# Fitting a Minibinder to the Side of a Four-Helix Bundle

The surface to be covered lies along the helices of a bacterial four-helix bundle protein. It is a long strip of leucine, isoleucine, alanine and aromatic side chains, with charged residues on its borders and loops at either end. An 86-residue minibinder of three helices lies against it.

Target sequence: MPFLFEKLDVYRKSIDFADSICELTKDFPRGNYYLADQLNRASLSISANIAEGNGRYHKADRANFFRMARGSAFECVPVLEICFRRGLIEKEKSEVLKKTIEEISKMLSGLINKQNINQL

Starting binder sequence: NEELLRMLRDARDFLRRKLRGRQQSLADNQAALAAAGGDSERLKRAIAVDRAMIAFIQRFIAFIDRLIAAVENGDDAEFERLMYDN

Structure prediction before any mutation:
Amino acid sequence: MPFLFEKLDVYRKSIDFADSICELTKDFPRGNYYLADQLNRASLSISANIAEGNGRYHKADRANFFRMARGSAFECVPVLEICFRRGLIEKEKSEVLKKTIEEISKMLSGLINKQNINQL
Amino acid sequence: NEELLRMLRDARDFLRRKLRGRQQSLADNQAALAAAGGDSERLKRAIAVDRAMIAFIQRFIAFIDRLIAAVENGDDAEFERLMYDN
């Protein structure tokens, strides 16, 4: 049962993260809707790309979607930093969200590496 | 095996709870938008996010259902195929 627990765990974390971003950004003031939209788009793309990768028959296609998910996770980091500097997000919340991104990124890196290993 | 099915069913239960929560959020946001006369870009964005989340969660549940069915049917080849074991 290789990678099952890791796949299930990254699914759960990515959905929890997107859910947190959705709740966080719903109350952003009007002048910051762009940042809210960018965070929501990037966070949902993590989950979308994991789902697409999971539905792919070929190893290389799965790995490519997991790389895109990881890229979307990295995209969230600078946007969260801007949100924090503008006072839209409390320091503690920003740090928790960044830690969650690191965890998701590490899980995706593990899945990508295991897709690249050719086991004959 | 019983442990594998327990893990899969636990994951599906988690996703079903998230699905229900997001469906409730969608309903609440739709009611709030109606109360505002349809004039809230914030609520329109929230509704779009809720709908996208629901679709992604439903897709994950469908994948887990296929895994559970493969285990229940003793179809080890199908299970390994779903888990990208090539």

All structures and outcomes here are predicted by computation, and none has been checked by experiment. Mutations are always in the binder. Each mutant is compared with the working design, the best sequence up to that point, and replaces it only if it ranks higher.

## Helix 2's near end and the C-terminus

Arg42→Asp + Asn86→Gln is computed to be unfavorable and is set aside. In the starting design, Arg42 of helix 2 hydrogen-bonds to the backbone of target Lys26, while the terminal Asn86 only grazes target Tyr57. The mutant cannot be placed reliably on the target, so its contacts are unknown. Aspartate cannot donate arginine's hydrogen bond, a plausible cause, but this pair does not separate the two mutations.

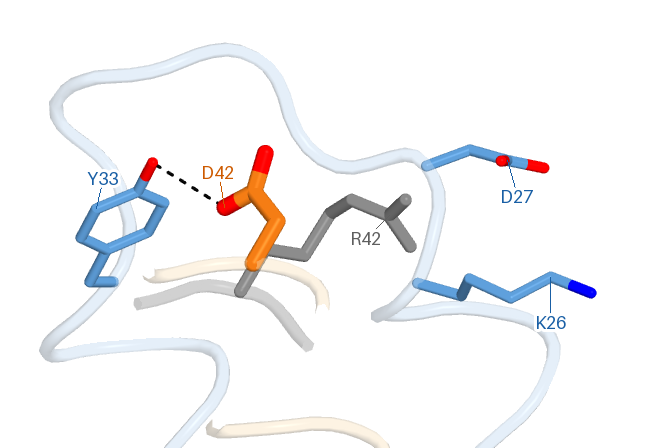
Arg42→Asp near target Lys26, Asp27 and Tyr33, with the old side chain in gray, the new one in orange and target residues in blue. Here and below, any dashes link polar atoms that lie close in one sampled model; the text counts only contacts that most of the models share.

Asp85→Tyr leaves predicted affinity about the same, and the starting design stays. Aspartate in the binder's tail brushes target Arg62, whereas tyrosine brushes target Tyr57. A large ring seems to offer little when it finds so little surface to rest on.

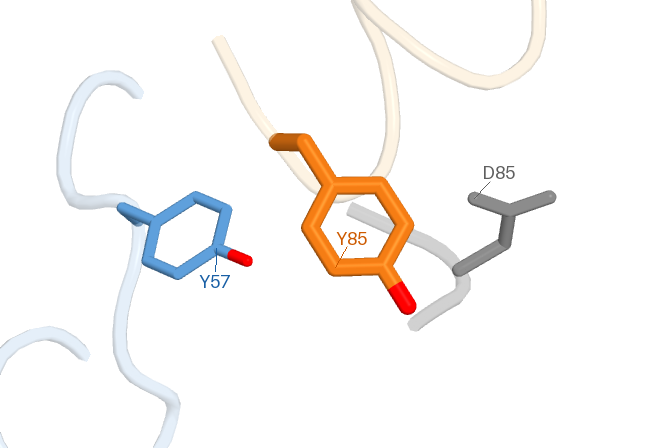
Asp85→Tyr beside target Tyr57, with the old binder superimposed on the new pose.

With Met83→Leu, the modelled interaction gets stronger, and this mutant becomes the working design. Methionine in helix 3 lies against target Leu4 and Lys7. Leucine keeps the Leu4 contact, adds target Phe3 and hydrogen-bonds to Lys7 through its own backbone. Its shorter, less flexible side chain may fit this hydrophobic patch more snugly.

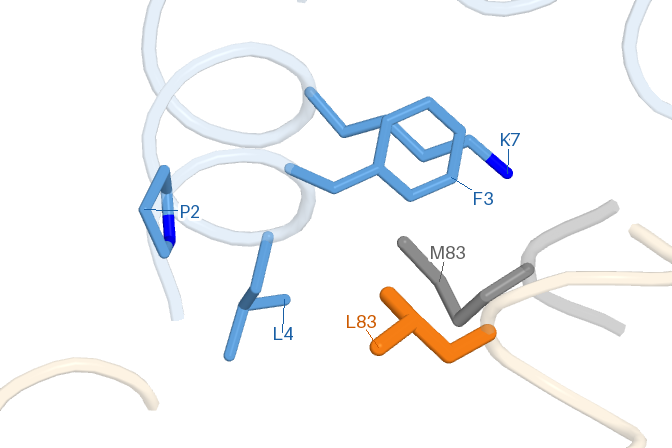
Met83→Leu among target Pro2, Phe3, Leu4 and Lys7.

## The central strip and its margins

Phe14→Ile + Phe63→Val sharply decreases predicted affinity and is dropped. Phe14 of helix 1 covers target Arg12 and Asp16, and Phe63 of helix 2 meets target Tyr11. No dependable pose emerges for the mutant. Both replacements are smaller and branch at the β-carbon, a shape that helices tend to disfavor, so lost surface or weaker helices could be responsible.

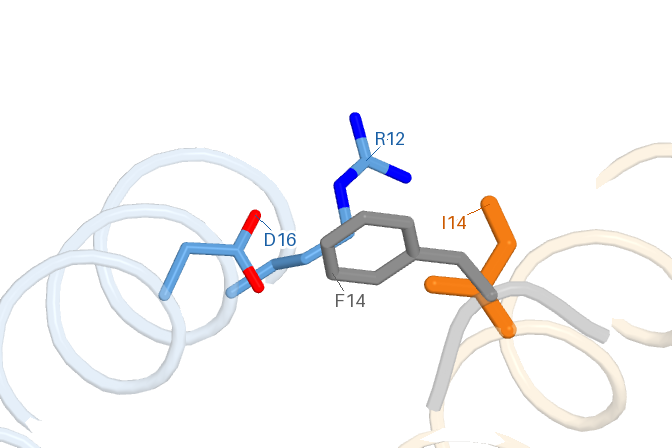
Phe14→Ile opposite target Arg12 and Asp16.

Arg42→Asp, now made alone, is computed to be strongly unfavorable, so arginine stays. In the current working design it rests on target Tyr33, while the aspartate mutant has no trustworthy placement. This time the loss belongs to position 42. A short, negative side chain probably gives up the tyrosine contact and may be repelled by nearby target Asp27.

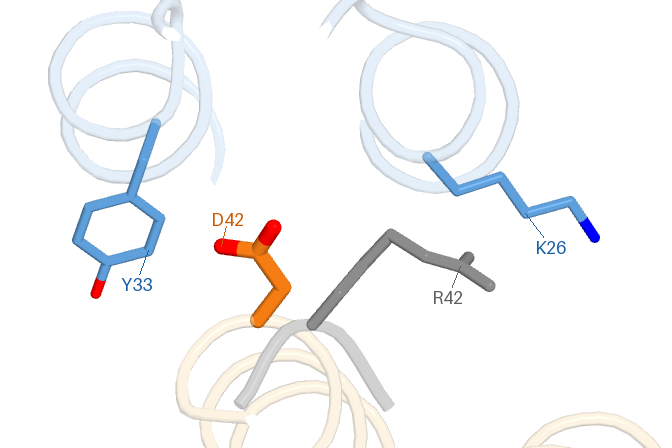
Arg42→Asp with target Lys26 and Tyr33.

For Arg45→Leu + Phe56→Ile, predicted affinity increases, and both mutations are carried forward. Arg45 touches target Tyr33 and forms a salt bridge with target Asp37; leucine instead lies against the target's Ala36 and Asp37. Ile56 covers the same target residues as phenylalanine: Leu44, Ser47 and Ala48. Nearby, binder Phe60 gains contact with target Ser47 and binder Phe63 with target Asn54, although binder Lys18 no longer packs against target Asp16. Less bulk may let helix 2 settle better, but the pair alone cannot show which mutation matters.

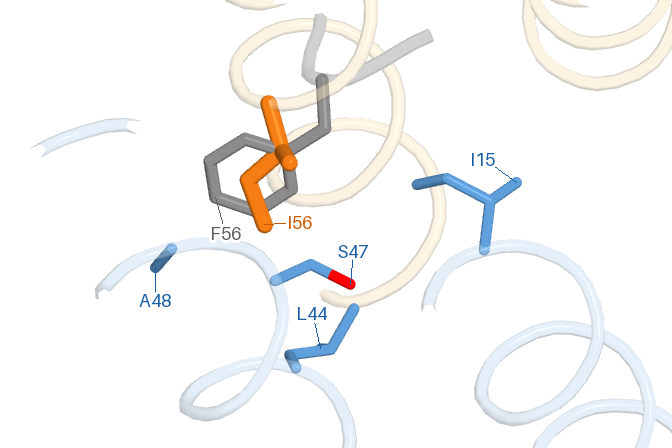
Phe56→Ile over target Ile15, Leu44, Ser47 and Ala48.

Leu15→Lys + Leu83→Val makes the modelled interaction much weaker, and both leucines are retained. Binder Leu15 only skims target Ile15, while Leu83 contacts target Leu4 and bonds through its backbone to target Lys7. The mutant's binding geometry is uncertain. Lysine may bring a charge into nonpolar surroundings, and valine may be too short for the patch that methionine and leucine both reach.

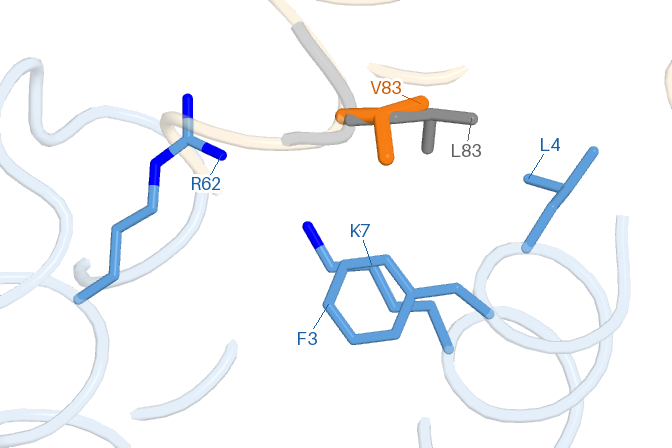
Leu83→Val near target Phe3, Leu4, Lys7 and Arg62, with the mutant superimposed on the earlier design's pose.

Phe60→Leu is computed to be favorable and joins the working design. In the middle of the interface, phenylalanine touches the target's Tyr11, Ile15, Ser47, Ile50 and Ala51. Leucine keeps only Tyr11, Ile15 and Ala51, yet binder Ile64 now reaches target Tyr11 and binder Phe14 reaches target Asp16. One reading is that the ring holds its neighbors away from the surface. A side chain should be judged partly by how it lets the others pack.

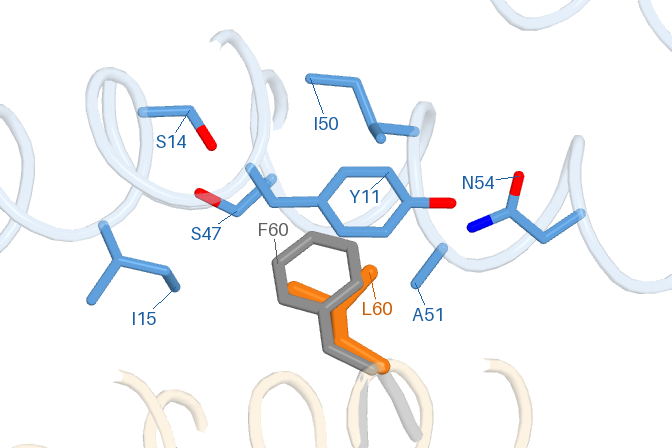
Phe60→Leu amid target Tyr11, Ile15, Ser47, Ile50 and Ala51.

Reverting with Leu45→Arg has no appreciable effect on predicted affinity, so leucine remains. Arginine gives up target Ala36 and recovers both target Tyr33 and the salt bridge to target Asp37. An exposed salt bridge competes with water and may be worth no more than leucine's packing. The tie also suggests that Phe56→Ile supplies the earlier pair's gain, although position 60 has changed in between.

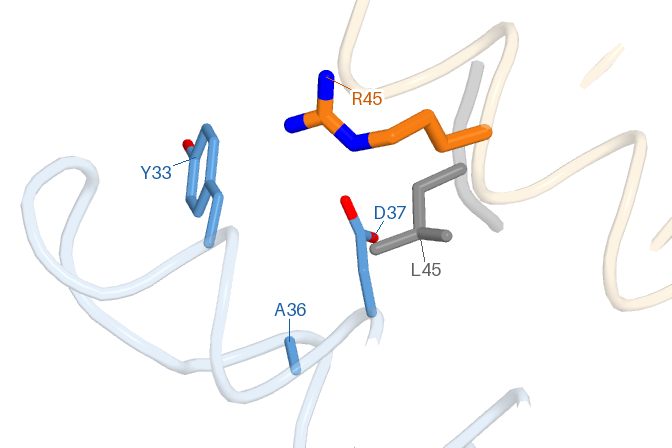
Leu45→Arg beside target Tyr33, Ala36 and Asp37.

## The flanks of the three helices and the tail

After Arg66→Tyr, the modelled interaction is essentially unchanged, and the mutation is not kept. Neither side chain, at the far end of helix 2, makes a persistent contact with the target, which probably explains the tolerance.

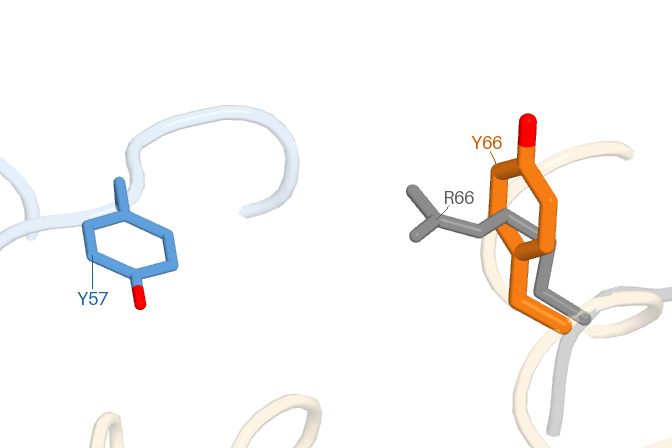
Arg66→Tyr, shown with target Tyr57.

With Phe14→Gln + Phe79→Ile, predicted affinity decreases steeply, and the mutant is discarded. Where Phe14 covers target Arg12 and Asp16, glutamine hardly reaches Arg12. Isoleucine loses the contact that Phe79 of helix 3 makes with target Met1. New backbone hydrogen bonds to target Lys7 appear, but packing is lost elsewhere, including that of binder Ile57 against target Ile15. Both mutants lacking Phe14 fare badly, which suggests that its ring matters, though each carries a second mutation.

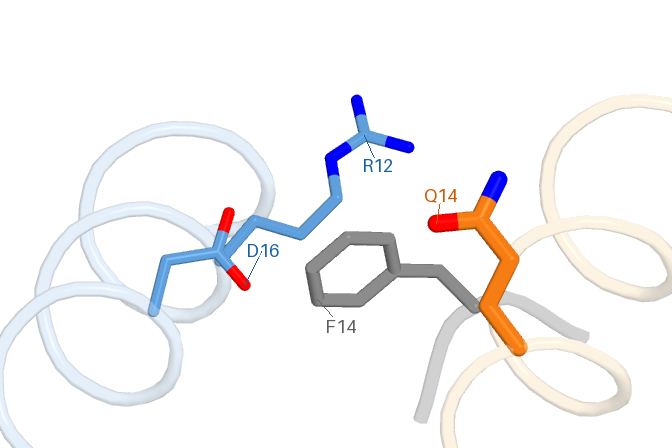
Phe14→Gln opposite target Arg12 and Asp16.

Asn86→Gln by itself is computed to be neutral and is not adopted. Asparagine lightly touches target Lys59, whereas glutamine has no lasting partner. Binder Asp85 also loses its hydrogen bond to the Lys59 backbone, at no evident cost. This supports Arg42→Asp as the harmful half of the first mutant.

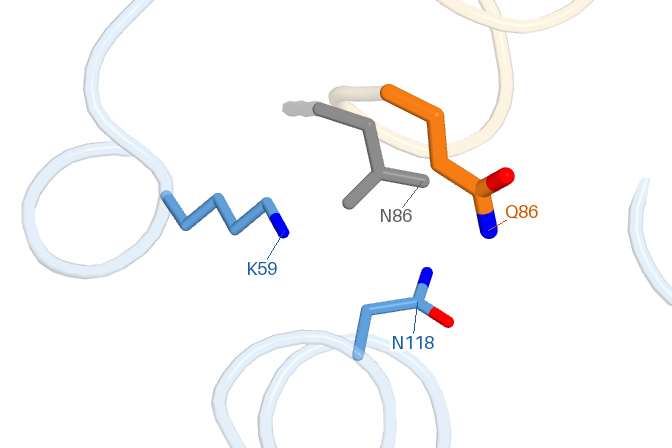
Asn86→Gln with target Lys59 and Asn118.

## The inner faces of helices 1 and 2

Ile56→Ala greatly weakens the modelled interaction, so isoleucine stays. Of target Leu44, Ser47 and Ala48, alanine reaches only Ser47. Farther along, binder Arg22 and Val49 both lose target Cys22. Taken together, phenylalanine, isoleucine and alanine suggest an optimum size here: large enough to span the patch, yet probably smaller than an aromatic ring.

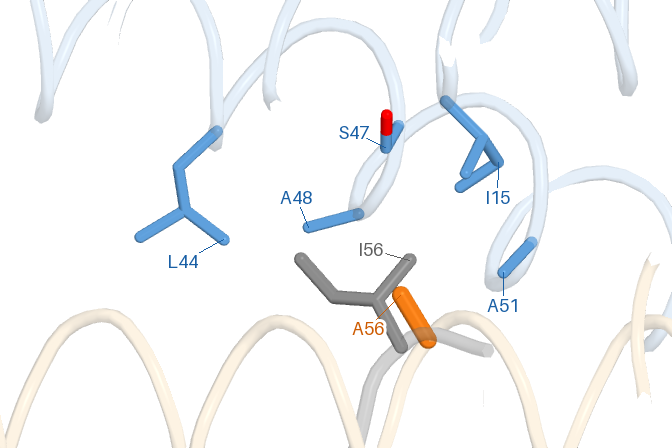
Ile56→Ala over target Ile15, Leu44, Ser47, Ala48 and Ala51.

Ala11→Lys + Arg66→Val is computed to be highly unfavorable and is rejected. Binder Ala11 sits against target Leu8, and Arg66 has no regular partner. The mutant yields no reliable complex. A long, charged lysine crowding a close nonpolar contact is the likelier cause, since position 66 tolerates tyrosine, but valine could also destabilize helix 2.

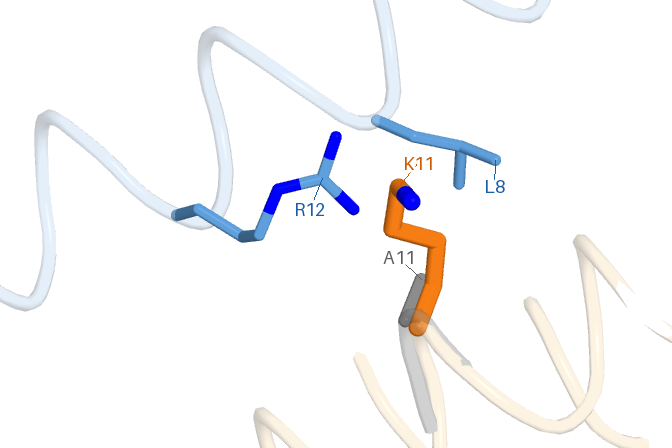
Ala11→Lys near target Leu8 and Arg12, with the mutant superimposed on the earlier design's pose.

## The polar rim

Ala46→Asn + Asp85→Gly increases predicted affinity, and both mutations enter the working design. Ala46 makes no consistent contact, whereas asparagine lies against target Lys26 and hydrogen-bonds to its backbone. Asp85 at this stage touches the target's His58, Lys59 and Arg62 and bonds to the Lys59 backbone; glycine only grazes target Tyr57, Lys59 and Arg62. The new bond at position 46 could explain the gain, but glycine may also let the tail lie more comfortably, and neither mutation is tested alone.

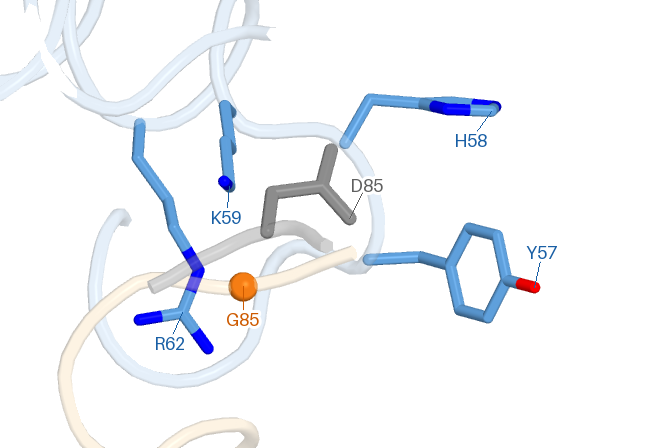
Asp85→Gly beside target Tyr57, His58, Lys59 and Arg62.

With Arg59→Val, predicted affinity holds about level, and arginine is retained. Both side chains touch target Ala51, but only arginine forms a salt bridge with target Glu52. As at position 45, an ion pair at the edge appears replaceable by a nonpolar side chain.

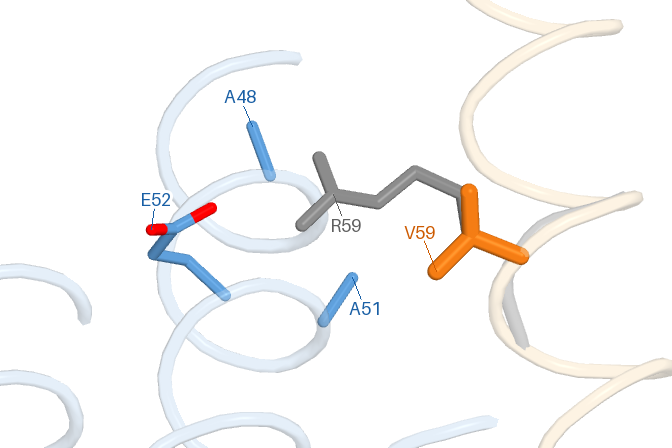
Arg59→Val near target Ala48, Ala51 and Glu52.

## The whole interface

The best design overall carries Arg45→Leu + Ala46→Asn + Phe56→Ile + Phe60→Leu + Met83→Leu + Asp85→Gly. Its modelled interaction is far stronger than that of the starting design, and its interface is predicted with confidence.

Final binder sequence: NEELLRMLRDARDFLRRKLRGRQQSLADNQAALAAAGGDSERLKLNIAVDRAMIAIIQRLIAFIDRLIAAVENGDDAEFERLLYGN

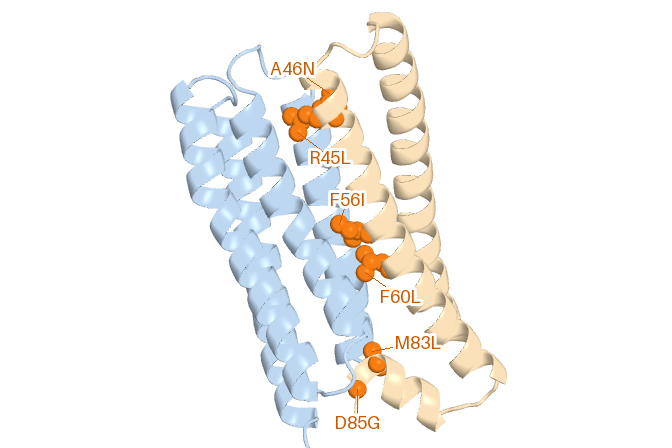
The final complex, with the target in pale blue, the binder in pale orange and the side chains that differ from the start as orange spheres.

The predictions favor medium-sized aliphatic side chains at the center of helix 2: isoleucine at position 56, over target Leu44 and Ala48, and leucine at 60, against target Tyr11, Ile15 and Ala51. Binder Val49, Met53 and Ile57 extend this strip, though they are never varied. On helix 3, leucine is preferred at 83, beside target Phe3 and Leu4. Paired mutations argue, less directly, for keeping binder Ala11 small, Leu15 nonpolar and positions 14, 63 and 79 aromatic.

At the rim, the models favor arginine at 42, which in the final complex meets target Tyr33 and Asp27, and asparagine at 46 together with glycine at 85. Binder Lys18 and Arg22, also never varied, complement the acidic row of target Asp16, Asp19 and Glu23. Positions 45, 59, 66 and 86 tolerate the single substitutions tried. The clearest things to avoid, by these predictions, are a negative charge at 42 and a side chain as small as alanine at 56; lysine at 11 or 15 and loss of the ring at 14 are probable liabilities too.